# Side-chain replacements in a minibinder for ferrous iron transport protein A

The target is ferrous iron transport protein A from a Clostridiales bacterium.

Target sequence: MNDKLLPLDRLRVGQKGVVMDIAATDSEKRRFWDLGLIRGTTVESLHKSPSGDPIAYFIMGAVIALRNYDAEKVLVASSM

Starting minibinder: MEEELEKVLEMEIEYEGYTVFVIVYARPDGTYLIVMELYDEKTGRFVKAKEVPLKGLDLTEKDVADVTEAVADHFVEEYEEEERQ

The predicted pose of the binder on its target:
């Protein structure tokens, strides 16, 4: 098991991670995949308001905005 | 095939020495396109431009505006970082 695995919403602004898994139902996984949240994809946290919603991420040249509830389902391996 | 995009947001964000001009368009597929131009106040010239797709789940107009401001901040930070190199 990867000892650096954490929910996406725990990335700090400017921090990068690599998508490893999505803790969601199969139907929900398709929605995340359509946004580019596919295993192996690099994601960078761009902005997080004090309230935590929505959180903006940079993924493959696009910005993906997720509510905290959705972001916490995405598991990433942290990289610097 | 050319499609006209619907403008849904327009803003100017002032930073020290710069202004970012931003237009956000809605795309037919339900995503957005953020179009930005960076204006250098001291030289009177546009110095950088960027287009960024924006996607999300269940975004409101307020969400789009808030995220767009964050993207513009990042756009300025990128330019400032490039200038230091």
């Amino acid at each position: 098991m990867n000892d650096k695995l954490l929910p996406l919403d725990r990335l700090r602004v400017g921090q990068k991670g690599v998508v490893m898994d999505i803790a969601a139902t199969d139907s929900e996984k398709r929605r995340f995949w359509d946004l580019g949240l596919i295993r192996g994809t690099t994601v960078e946290s761009l902005h997080k308001s004090p309230s935590g919603d929505p959180i903006a991420y940079f993924i493959m040249g696009a910005v993906i905005a997720l509510r905290n509830y959705d972001a916490e389902k995405v598991l990433v391996a942290s990289s610097m | 095939m050319e499609e006209e995009l619907e403008k849904v947001l327009e803003m100017e964000i002032e930073y020290e020495g710069y202004t970012v001009f931003v237009i956000v368009y809605a795309r037919p597929d339900g995503t957005y396109l953020i179009v930005m131009e960076l204006y250098d106040e001291k030289t009177g010239r546009f110095v950088k431009a960027k287009e960024v797709p924006l996607k999300g789940l269940d975004l409101t107009e307020k969400d789009v505006a808030d995220v767009t401001e964050a993207v513009a901040d990042h756009f300025v930070e990128e330019y400032e970082e490039e200038e230091r190199q």

All structures here are computed rather than measured, as is every judgement that a change strengthens, weakens or maintains binding.

1. Val52Trp, in the binder's fourth strand, is predicted to be helpful and becomes the incumbent. Valine lies against target Ala62 and Val63, while tryptophan keeps Val63 and gives up Ala62. Binder Leu57 also gains contact with target Phe32 and Asp70. The benefit may come from the broad indole ring covering nonpolar surface, from better seating of the Leu57 loop, or both.

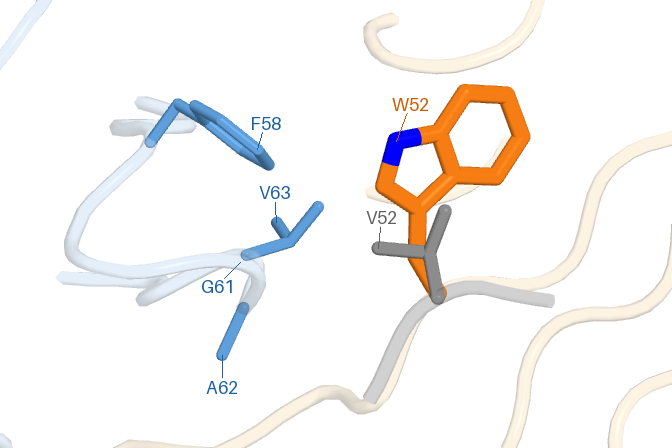
Val52Trp beside target Phe58, Ala62 and Val63, with the old side chain gray, the new one orange and target residues blue. Each close-up shows one of several predicted models, with close polar atoms joined by dashes; a bond that most other predictions lack is treated as absent in the text.

2. Asp63Gln, in the binder's first helix, is predicted to be harmless, and the incumbent stays. Aspartate touches target Pro54 and forms a salt bridge with target Arg67. Glutamine reaches both but is uncharged, so its extra length may be compensating for the lost ion pair.

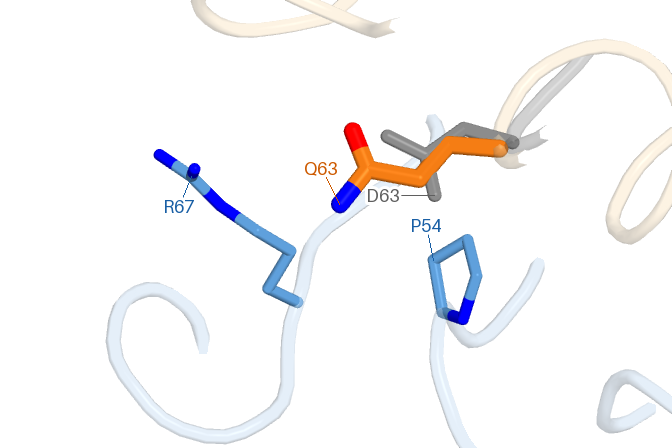
Asp63Gln with target Pro54 and Arg67.

3. With Leu54Phe, in the fourth strand, the variant is expected to be a weaker binder and is set aside. Leucine rests on target Val63. Phenylalanine adds target Ala65, but binder Leu57 loses target Asp70. The rigid ring may fit awkwardly enough to disturb the adjoining loop.

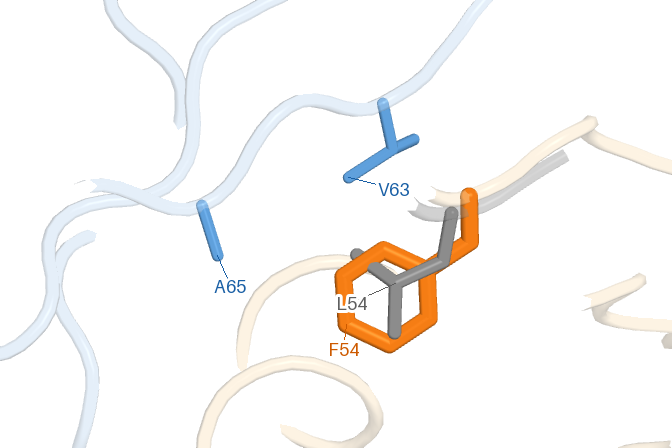
Leu54Phe with target Val63 and Ala65.

4. Leu54Ile is predicted to be harmful, so leucine remains. Both isomers meet target Val63, and the contacts do not explain the difference. Isoleucine branches closer to the backbone, which suggests that shape matters here as well as hydrophobicity.

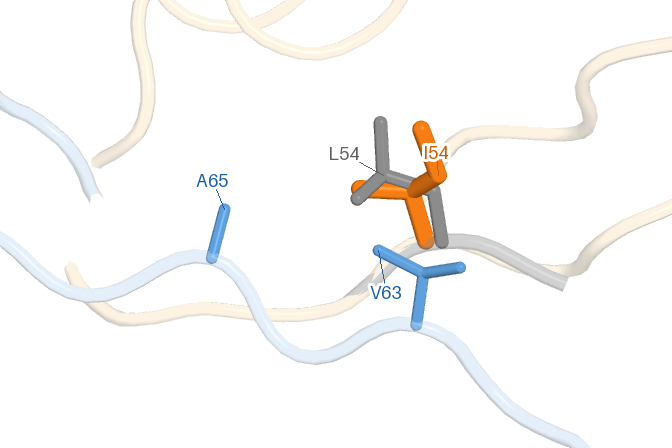
Leu54Ile with target Val63 and Ala65.

5. The Leu54Lys variant is expected to be a far weaker binder and is discarded. Where leucine gives a nonpolar contact with target Val63, lysine leaves the complex without a reliably modelled arrangement. No new contacts can be read, but placing a charge against hydrophobic surface is a plausible cause.

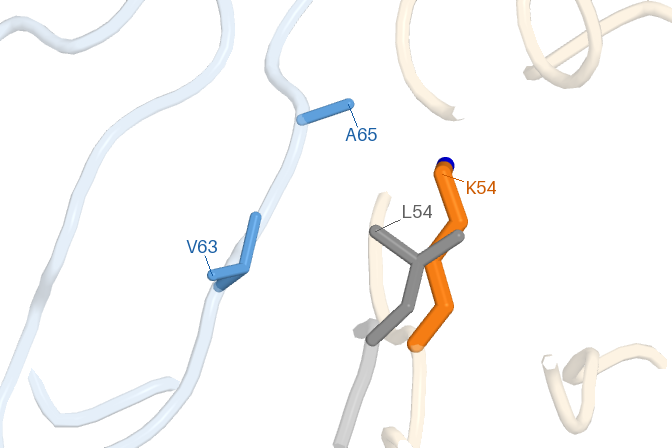
Leu54Lys with target Val63 and Ala65.

6. Asp66Ala, in the first helix, is predicted to be harmless and is not adopted. Aspartate lies against Ser49 and Pro50 in a target loop, whereas alanine only grazes these and target Pro54. The carboxylate apparently contributes little.

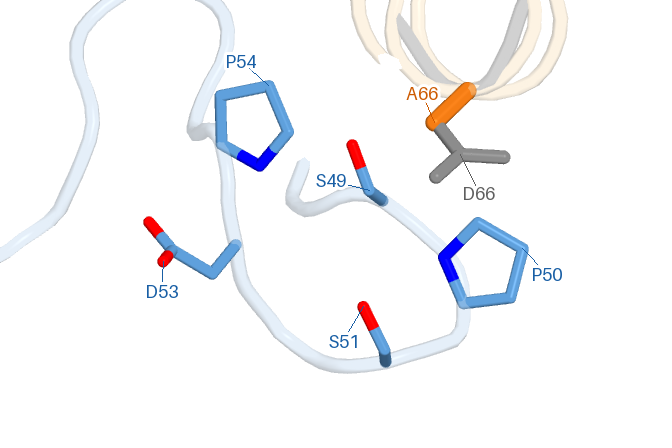
Asp66Ala with target Ser49, Pro50 and Pro54.

7. Asp63Glu is expected to give a stronger binder, and the variant, which retains Trp52, becomes the incumbent. Glutamate preserves the contact with target Pro54 and the salt bridge with target Arg67, while binder Leu57 loses target Leu66. The extra methylene may let the charges meet in a better geometry. Since the equally long glutamine brings no gain, length and charge seem to help in combination.

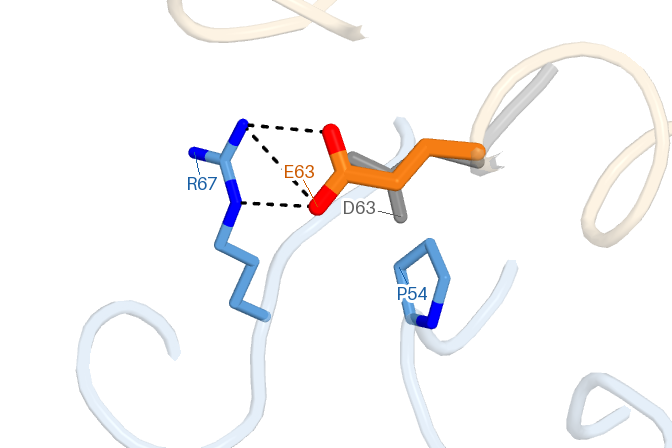
Asp63Glu with target Pro54 and Arg67.

8. Leu57Phe, in the loop after the fourth strand, is predicted to leave binding about the same, and leucine is kept. Both residues contact target Arg31, Phe32, Leu35 and Asp70 and make a backbone hydrogen bond to target Arg67. Phenylalanine also reaches target Leu66. This partly hydrophobic site seems to have room for a ring without rewarding it.

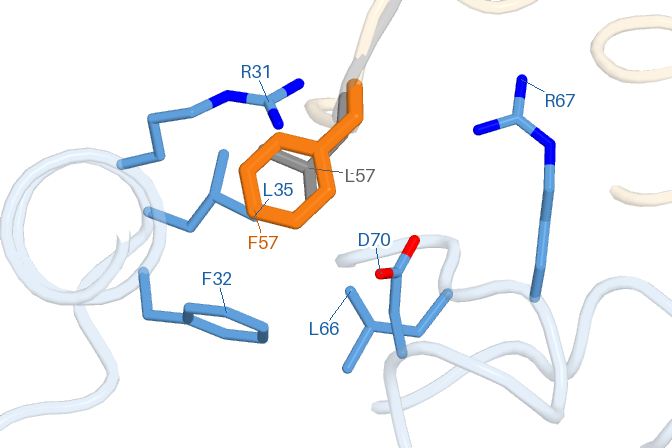
Leu57Phe with target Arg31, Phe32, Leu35, Leu66, Arg67 and Asp70.

9. The replacement Glu63Ile is predicted to be harmful, and glutamate stays. Isoleucine still touches target Pro54 but cannot form the salt bridge with target Arg67. Binder Leu57 and Asp58 lose their backbone hydrogen bonds to that arginine, and binder Leu59 leaves target Ala65, although Leu57 regains target Leu66. A polar partner at binder position 63 may hold the arginine where the loop can engage it, which would also fit the tolerance of glutamine.

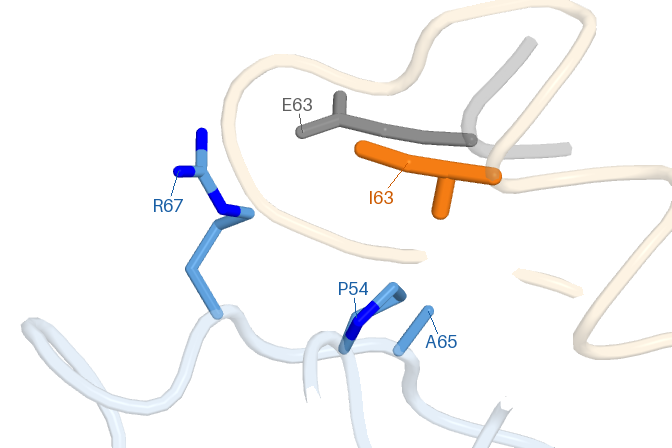
Glu63Ile with target Pro54, Ala65 and Arg67.

10. Gly56Tyr, in the fourth strand, is predicted to be very harmful and is dropped. Glycine only brushes target Leu35 and Ala65. Tyrosine presses against Ala65, and binder Leu59 picks up target Pro54 and Arg67. Binder Leu57, however, loses target Phe32 and Asp70 along with its hydrogen bond to Arg67. Glycine's small size or backbone freedom probably lets the loop settle, and the new contacts appear to be poor compensation.

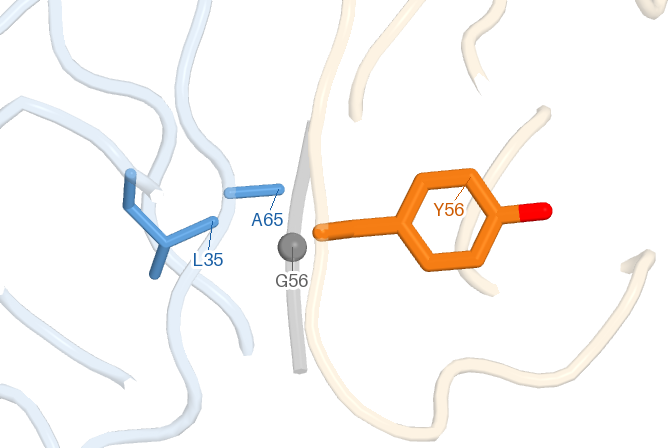
Gly56Tyr with target Leu35 and Ala65.

11. For Asp66Asn the predicted effect is neutral, leaving the incumbent in place. Aspartate's contact with target Pro50 gives way to a backbone hydrogen bond with target Ser49, and binder Val67 shifts from target Pro54 to Ala56. As with alanine, the negative charge seems dispensable.

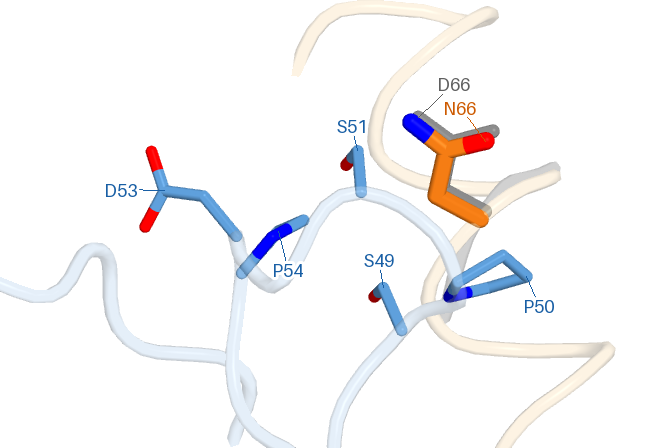
Asp66Asn with target Ser49, Pro50 and Pro54.

12. Pro53Thr, in the fourth strand, is predicted to be harmless and is not carried forward. Threonine loses proline's contact with target Ala62 but keeps the main-chain hydrogen bond with target Val63. Strand pairing probably matters more here than the side chain does.

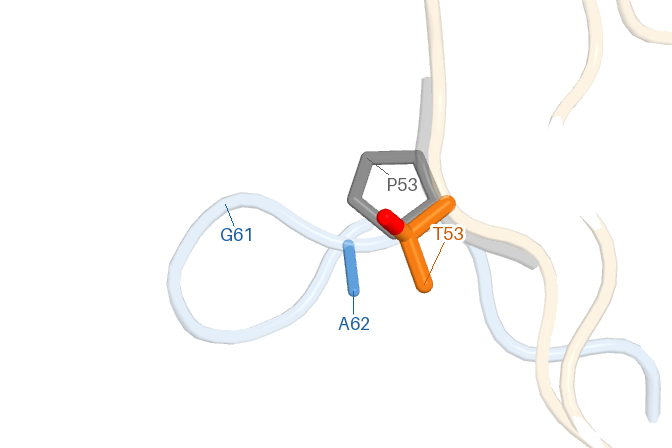
Pro53Thr with target Gly61 and Ala62.

13. The Ile13Val variant, altered in the first strand, is expected to bind about as well as the incumbent, which stands. Neither residue makes steady contact with the target, so removing a methyl group here plausibly leaves the interface undisturbed.

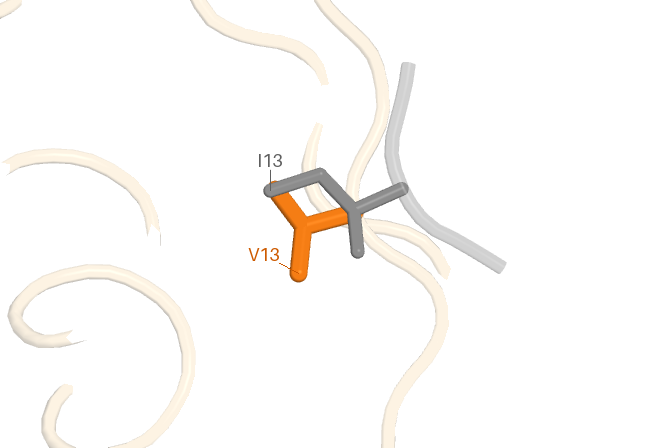
Ile13Val, with no target residue close enough to be drawn.

14. Asp66Leu makes no appreciable difference to predicted binding, and aspartate is retained. Leucine exchanges the contact with target Pro50 for one with target Pro54. With small, polar and hydrophobic replacements all tolerated, this helix position appears to make only incidental contacts.

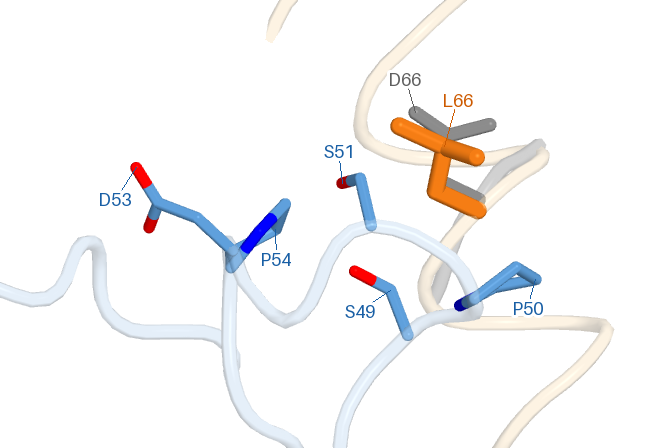
Asp66Leu with target Ser49, Pro50 and Pro54.

15. Glu69Trp, in the first helix, is predicted to be harmless and is not taken up. Glutamate only skims target Pro50, while tryptophan rests against it. Aromatic rings often pair well with proline, but this contact may be too peripheral to matter.

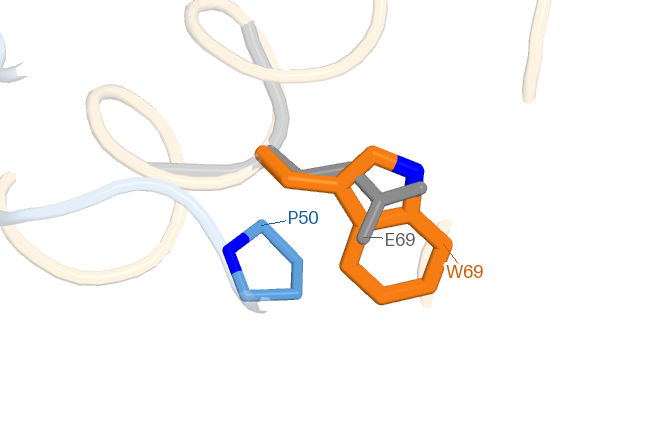
Glu69Trp with target Pro50.

16. With Val67Ser, also in the first helix, binding is expected to stay much the same, and the incumbent is unchanged. Valine contacts target Pro54 and Ala65, whereas serine makes only glancing contact with these and target Ser49. The contacts do not explain why this looser fit is tolerated.

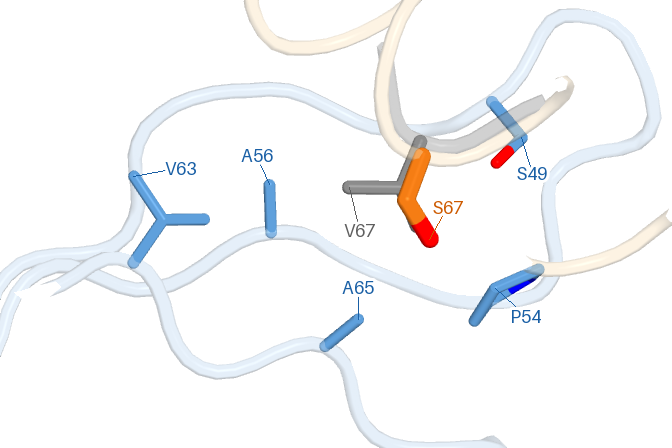
Val67Ser with target Ser49, Pro54 and Ala65.

The best design overall carries Val52Trp and Asp63Glu. It is expected to be a stronger binder than the starting design, and its interface is modelled with confidence.

Final minibinder: MEEELEKVLEMEIEYEGYTVFVIVYARPDGTYLIVMELYDEKTGRFVKAKEWPLKGLDLTEKEVADVTEAVADHFVEEYEEEERQ

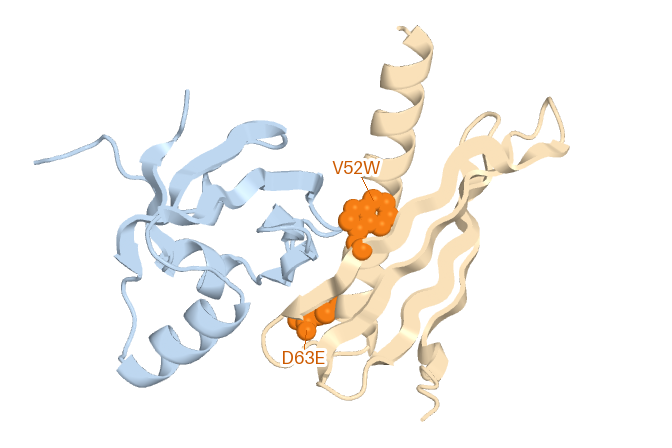
The whole final complex, with the target pale blue, the binder pale orange and the side chains that differ from the start shown as orange spheres.

The predictions favor a binder that pairs a strand with the target's, using main-chain hydrogen bonds from binder positions 53 and 55 to target Val63 and Ala65. Along that strand they favor tryptophan over valine at position 52, where it meets target Phe58 and Val63 in the final model. Position 54 does best with leucine among the residues tried. A ring or an earlier branch there is predicted to weaken binding, and lysine to weaken it greatly.

Beyond the strand, the predictions favor glycine over bulky tyrosine at binder position 56, followed by leucine or phenylalanine at 57 against target Phe32 and Leu35. In the final model, binder Asp58 forms a salt bridge with target Arg31, though no variant tests it. Target Arg67 is best served by a long acidic side chain at binder position 63, together with backbone hydrogen bonds from binder positions 57 and 58. Isoleucine at 63 is disfavored.

Binder positions 53, 66, 67 and 69 accept the replacements tried with no predicted gain. The predictions thus favor preserving the strand pairing, the seating of Leu57 and the polar network around target Arg67, and avoiding bulk that adds contacts at their expense.